# Side-chain swaps in a minibinder against a DUF1330 protein

## The starting design

The target is a DUF1330 domain-containing protein from Halomonadaceae, possibly a single domain of it. The binder is a helical minibinder of 90 residues.

Target sequence: MSHVYVVGQVTVNDPERWLDYVERIPETLASWGGEVIMRGQRASTLAGQPGHPNIVMLRFPDMHAVEQWYDSPEYQALIPLRDAAAQVDLAAYEG

Starting binder: SLKEKLKKIIEEIMEEFKEIGLGLYTAEFQIIFDFIDKNIAKQIRLSKRHMKFVLKYIKSKGNEELYEKLKKIVEKYDKELDELLEEVEQ

Modelled complex:
């Protein structure tokens, strides 16, 4: 049984707007089976040049759920806030 | 210094959250503290806000035991942060 993981790599430019964004995310995930499973800060660079100090990982049951979540009116409405708050690289990975 | 006092409080909050299984919710405390604006009063206010958000969220999930543990932590550090804020704003 496989899941799809959405990994965000984040540099926060406006912590107040970032909190505004983060606080609204749980309500966008529930309808699609999404769950925040990890958040963290880069503790060390072991190889390469990671571009962002922060990471978030979401887990969804499949790629259809990811697409439904990302394209949902509720999440789409938050994108201007996300982009005002941070630089985010966001990608989905099949596990 | 006031920044060092804030750092210590933030580290204690994060450790207390981790001890009750809420490590997932600690990243924002570090992000607030690391913000280069060096506005200590704002960092304090945002940290208090984040604690309050997590407490409210955990309450909504219905885990009464976890909620009561977190409430005690939040009440302790909300008071400590208020005391530090008074120092900052004098």

All structures and effects described here come from computation, not experiment.

Binder helix 2 spans the target's strands and helices. Its L24 rests on target V36, M38 and R39, Q30 on target Q41, and I31 on target V12 and N54. Binder E28 forms a salt bridge with target R39 and, like I32, touches target L19, while F35 covers target N13 and P15.

Binder helix 3 follows the target's helical face. Its K42 pairs with target E16, and R49 with target D20 and E23. Binder L46 lies against target P15, E16 and L19, F53 against target E23, and Y57 against target P26.

Each variant is built on the baseline, the best design up to that point, and compared with it. All swaps are in the binder.

## The target's helical face

The binder is changed by L46K/R49W, and what follows for predicted binding is severe impairment. The variant has no reliable placement on the target. Putting a charge at a hydrophobic contact and removing the partner of target D20 and E23 could each be responsible.

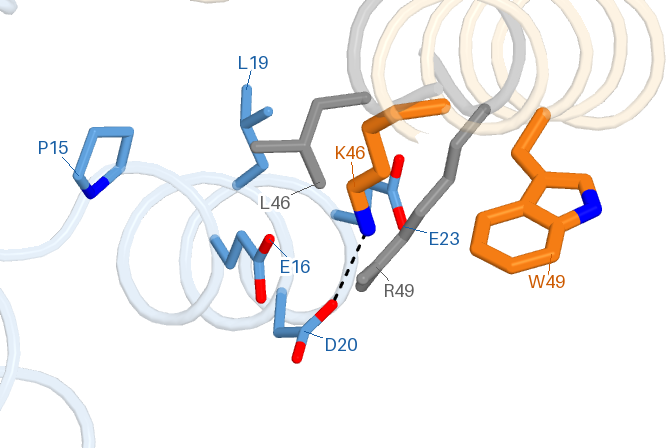
L46K/R49W near target P15, E16, L19, D20 and E23, with old side chains gray, new ones orange and target residues blue. In every panel, a dashed line is a polar contact in that particular model; only those that persist from model to model count as bonds in the text.

In the F35L/R49N variant, the modelled interaction is weakened. Binder L35 keeps target P15 and trades N13 for V12, while the short, neutral N49 loses both salt bridges. Binder I31 also leaves target V12 and N54. New contacts from binder I36 to target P15 and binder H50 to target E23 apparently do not compensate.

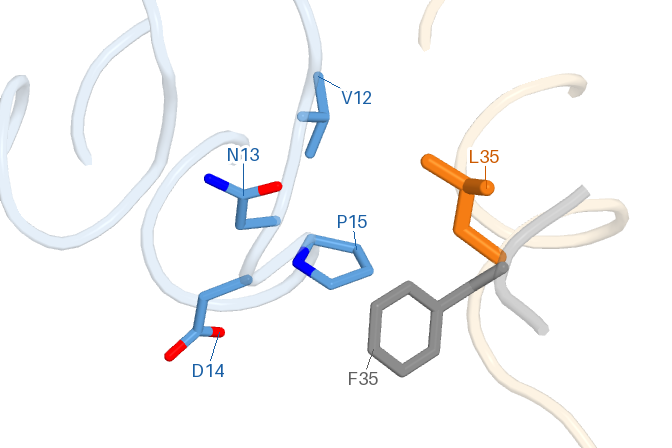
F35L beside target V12, N13, D14 and P15.

## Helix 2 around target R39 and L19

According to the prediction, L24M/E28N/S60K makes the binder worse at holding the target. Binder M24 shifts to target I37 and M38, losing V36 and R39. Binder N28 exchanges the salt bridge to target R39 for a hydrogen bond to target W18, and position 60 stays out of contact. The cost cannot be assigned to one swap.

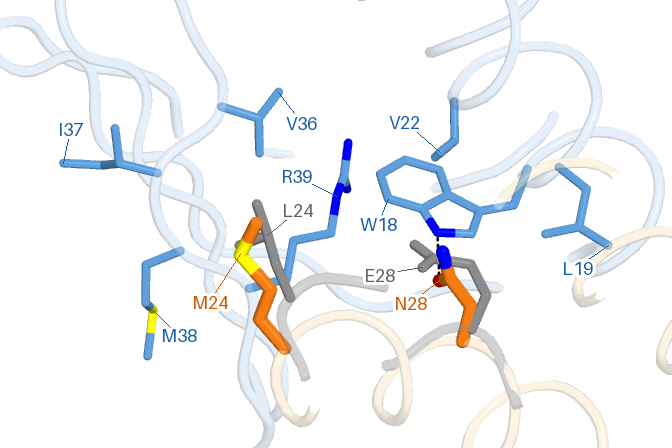
L24M/E28N with target W18, L19, V22 and V36 through R39.

In the E28D/R49K variant, predicted recognition is far poorer than in the baseline. Both charges are conserved, and binder D28 keeps the old contacts, but K49 bridges only to target D20 and loses E23. Arginine's broad guanidinium group may span these acids in a way that lysine's amine cannot, although the shorter D28 may also contribute.

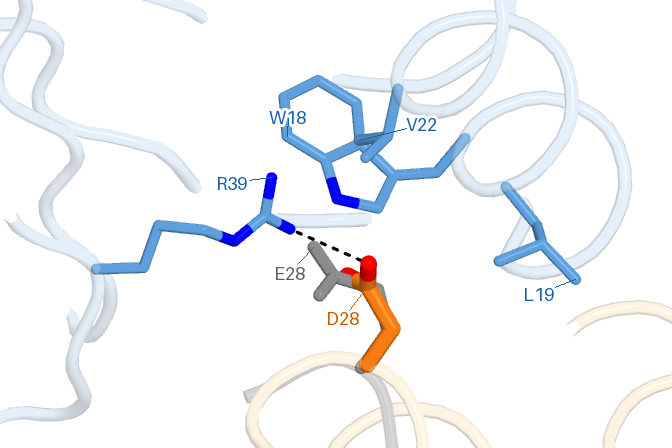
E28D among target W18, L19, V22 and R39.

Consider I32F/N63D, which improves predicted binding. Binder F32 keeps target L19 and extends to P15. Binder F35 gains target V12, and H50 meets target L19 as E28 and L46 withdraw from it. Since binder D63 lies in a loop without target contact, the likelier cause is the larger ring filling hydrophobic space. This variant becomes the baseline.

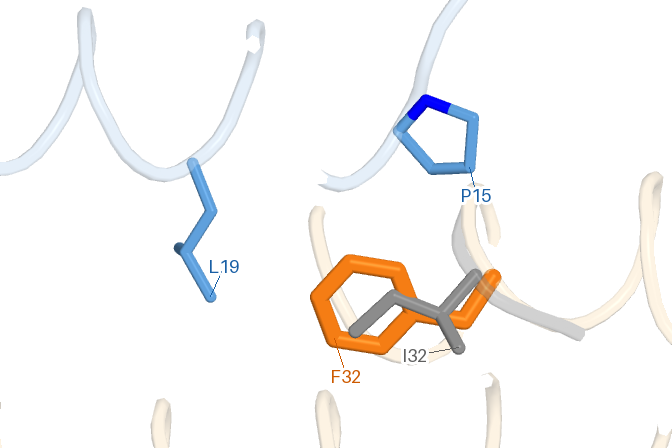
I32F beside target P15 and L19.

With E28K/K42R/R49E, binding is expected to be badly impaired, and no dependable complex emerges. Binder K28 would face the positive target R39, and E49 the negative target D20 and E23. Repulsion is a more plausible cause than the conservative K42R.

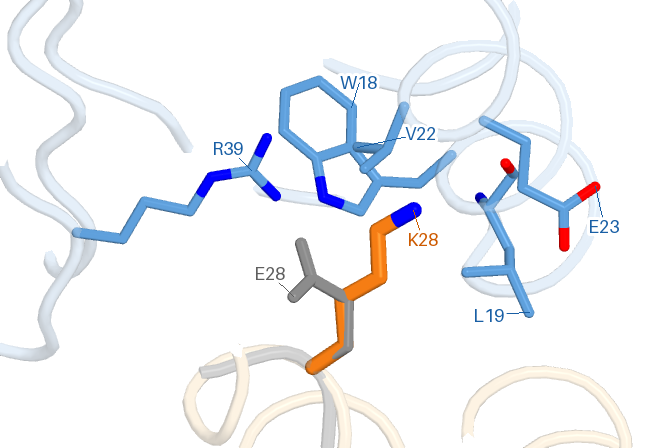
E28K, overlaid on the earlier design's pose, with target W18, L19, V22, E23 and R39.

## Position 43 and the flanking contacts

In the Q43H/R49N variant, the computed interaction is greatly weakened. Binder H43 loses a marginal contact with target P15. Binder N49 gives up target L19 and both salt bridges, only grazing E23, which is probably the more costly change.

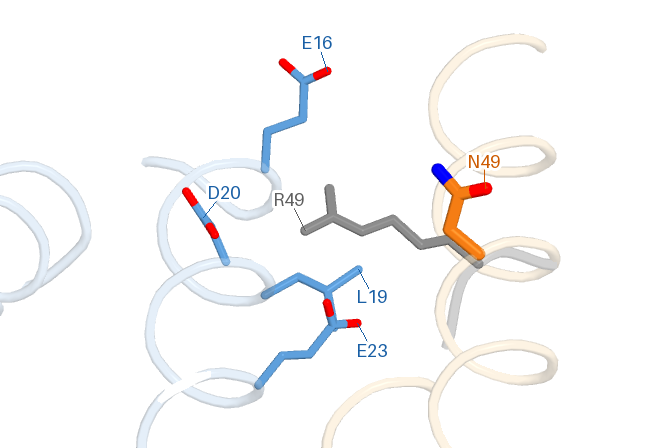
R49N facing target E16, L19, D20 and E23.

By prediction, L24M/Q43N leaves the binder about as good at holding the target. Binder M24 brushes target V36 through R39, where leucine sat firmly on V36 and M38, and N43 makes no lasting contact. Binder E28 and L46 regain target L19 while F35 loses target V12, so the changes may offset one another. The baseline is retained.

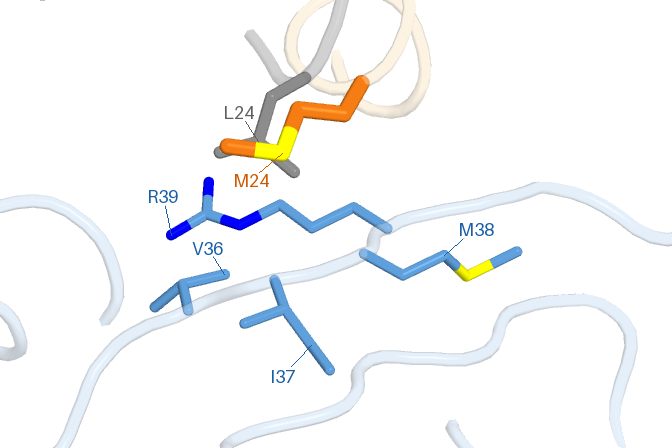
L24M along target V36, I37, M38 and R39.

In the F35Q/L46K variant, modelled recognition falls far below the baseline. Binder Q35 loses target V12, N13 and P15, and K46 keeps P15 but not E16. Binder F32 also leaves target P15, and K42 no longer lies against target E16. Polar side chains seem poorly suited to covering this largely nonpolar patch.

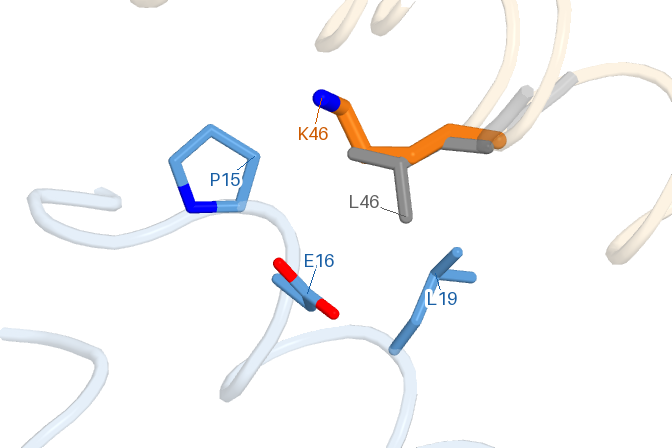
L46K near target P15, E16 and L19.

## The target's strands

Consider L24P/Q30R/F35H, which worsens predicted binding. Binder P24 only skims target I37 and R39, and proline may also strain the helix. Binder H35 retains just target P15, whereas R30 keeps the contact with target Q41. The visible losses are thus at positions 24 and 35.

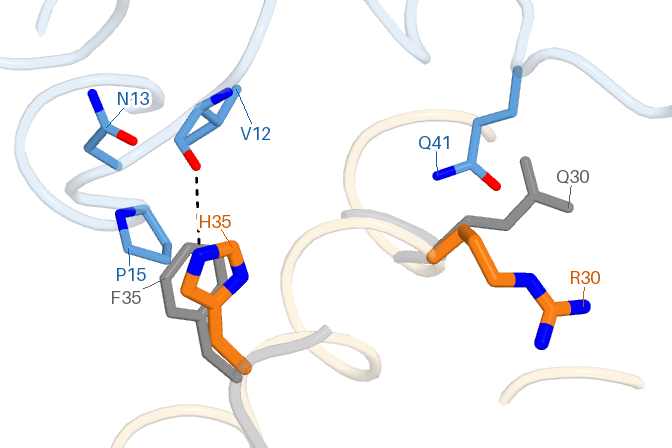
F35H and Q30R with target V12, N13, P15 and Q41.

The swaps L24S/F35L/R49I bring a large predicted impairment. Binder S24 hydrogen-bonds to the backbone of target R39 but abandons V36 and M38. Binder L35 loses target N13, and I49 keeps target L19 without either salt bridge. Binder I31 and I36 replace L46 against target P15, which apparently cannot offset these losses.

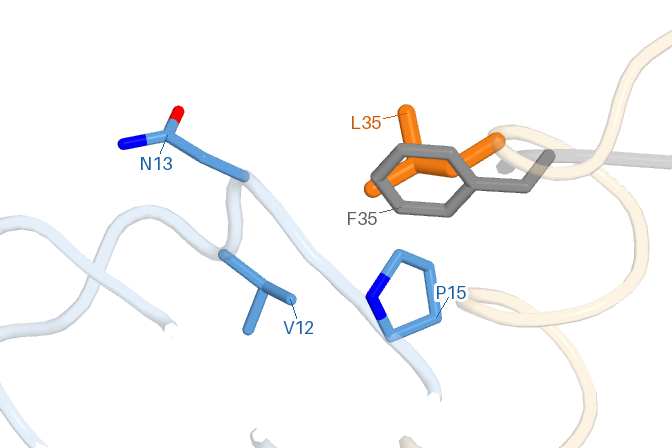
F35L against target V12, N13 and P15.

In the Q30N/Q43Y/F53N variant, the predicted interaction is weakened. Binder N30 and N53 add hydrogen bonds to target Q41 and E23, respectively, and Y43 settles on target P15, but Y57 loses target P26. Exposed hydrogen bonds compete with water and may be worth less than the aromatic contacts given up.

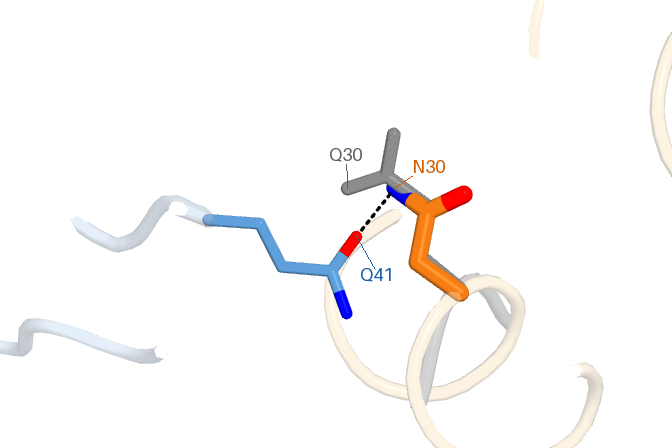
Q30N next to target Q41.

According to the prediction, Q30H/I31V makes the binder neither clearly better nor worse. Binder H30 keeps target Q41, and V31 keeps target V12 while trading N54 for P15. Binder E28 regains target L19, but F32, K42 and Y57 lose packing against target P15, E16 and P26. The contacts do not explain why this costs so little, and the baseline stands.

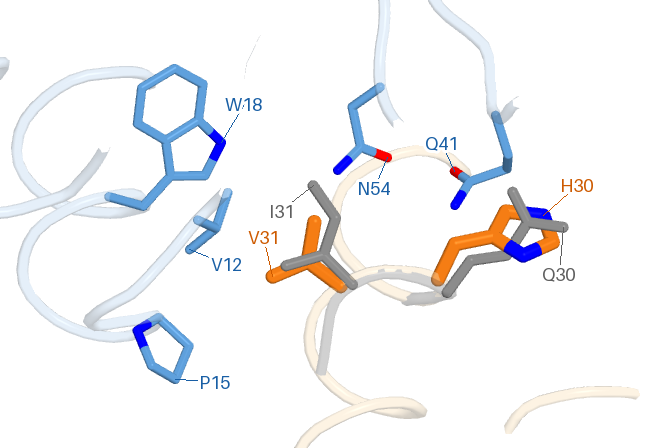
I31V/Q30H with target V12, P15, W18, Q41 and N54.

In the L24V/E28K variant, predicted recognition is far poorer, with no trustworthy binding arrangement. Binder K28 again sets a positive charge near target R39, and the shorter V24 may fall short of target V36 and M38.

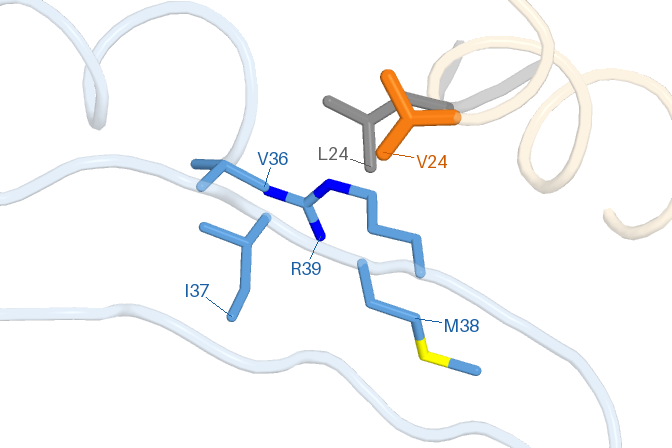
L24V near target V36, I37, M38 and R39.

## Polar and nonpolar positions across the site

Consider L6A/E28N/Q30R, which improves computed binding. Binder N28 replaces the salt bridge to target R39 with a hydrogen bond to target W18, R30 stays on target Q41, and position 6 remains away from the target. Both E28N and Q30R appear earlier in weaker variants, there alongside changes to L24, so their value may depend on context. No single swap can be credited, and all three enter the baseline.

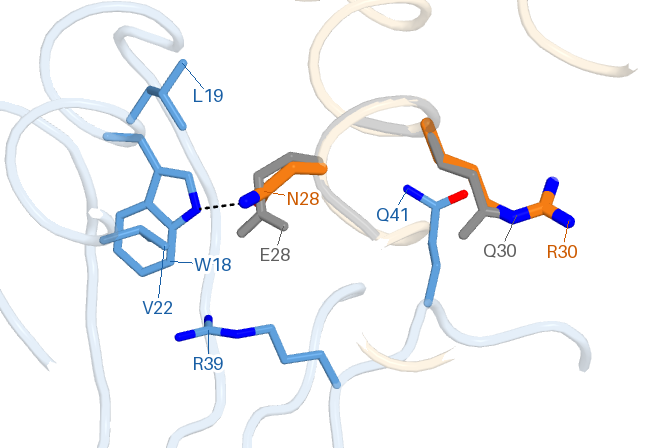
E28N/Q30R with target W18, L19, V22, R39 and Q41.

The binder is changed by F35Y/R49K/F53R, and predicted binding suffers heavily. Binder Y35 hydrogen-bonds to the backbone of target V12 but no longer nestles against V12 or N13. Binder K49 again loses the bridge to target E23, and N28 loses its bond to target W18. A new salt bridge from binder R53 to target D20 seems to be no substitute.

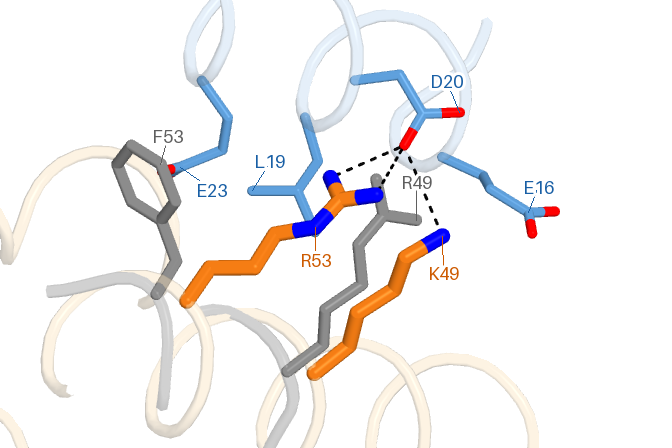
R49K/F53R facing target E16, L19, D20 and E23.

In the M14K/Q43I variant, the modelled interaction is weakened. Binder position 14 is off the interface, and I43 only grazes target P15, as glutamine did. Binder F32 and K42 lose packing against target P15 and E16, while N28 and L46 gain target L19 and H50 bonds to target E23. These mixed shifts offer no clear explanation.

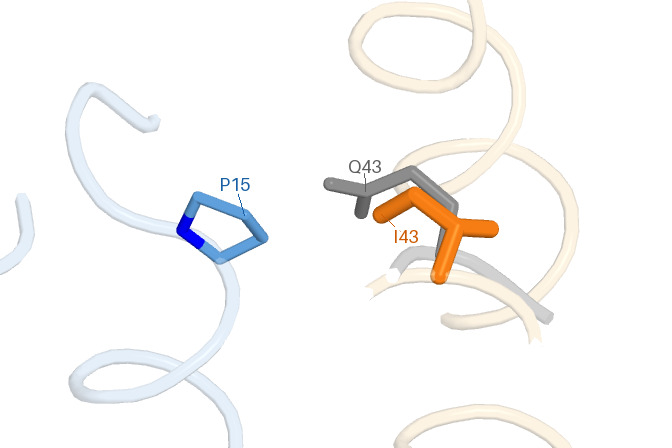
Q43I near target P15.

By prediction, L24K/I31S/L46I makes the binder much worse at holding the target, and its position becomes uncertain. Binder K24 would bring a charge to target V36 and M38, close to R39, and S31 would remove hydrophobic bulk from target V12. The branching of binder I46 could also disturb the fit at target P15 and E16.

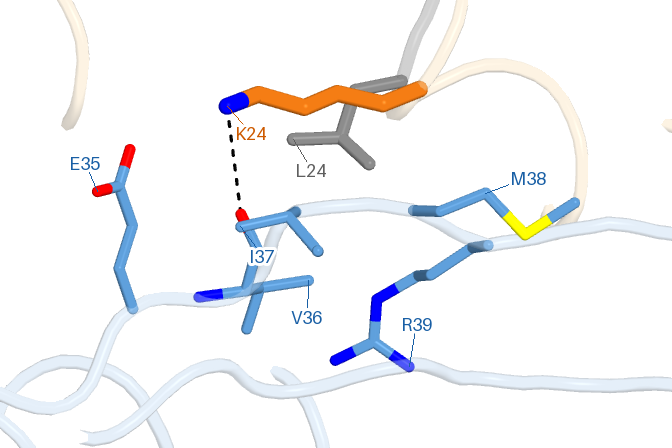
L24K near target E35, V36, I37, M38 and R39.

## The resulting complex

The best design carries L6A/E28N/Q30R/I32F/N63D. Its predicted binding is far better than that of the starting design, and its interface is modelled with confidence. Contacts there also include binder A27 on target R39 and a hydrogen bond from binder D34 to target Q41.

Final binder: SLKEKAKKIIEEIMEEFKEIGLGLYTANFRIFFDFIDKNIAKQIRLSKRHMKFVLKYIKSKGDEELYEKLKKIVEKYDKELDELLEEVEQ

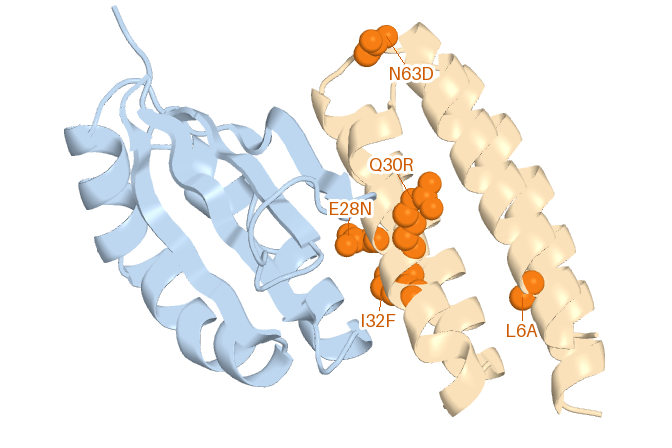
The final complex, with the target pale blue, the binder pale orange and side chains that differ from the start as orange spheres.

## What the target wants

Because every variant combines swaps, preferences at single positions are inferences. The predictions favor arginine at binder position 49, spanning target D20 and E23. Every variant that replaces it fares worse, even with lysine. Binder K42 supplies a further positive charge at target E16.

They also favor hydrophobic cover over target V12, P15 and L19, from phenylalanine at binder positions 32 and 35, leucine at 46, and isoleucine or valine at 31. On target V36 and M38, binder position 24 does best with leucine, with methionine tolerated in one setting. Binder F53 and Y57 provide aromatic contacts with target E23 and P26.

Binder position 28 can use glutamate toward target R39 or, in the best design, asparagine toward target W18. Position 30 accepts several polar side chains at target Q41, and position 43 shows no benefit from any swap tried. The predictions argue against lysine at 28, any loss of the arginine at 49, and trading hydrophobic contacts at 24, 31, 35, 46 or 53 for polar ones, even where a new hydrogen bond forms.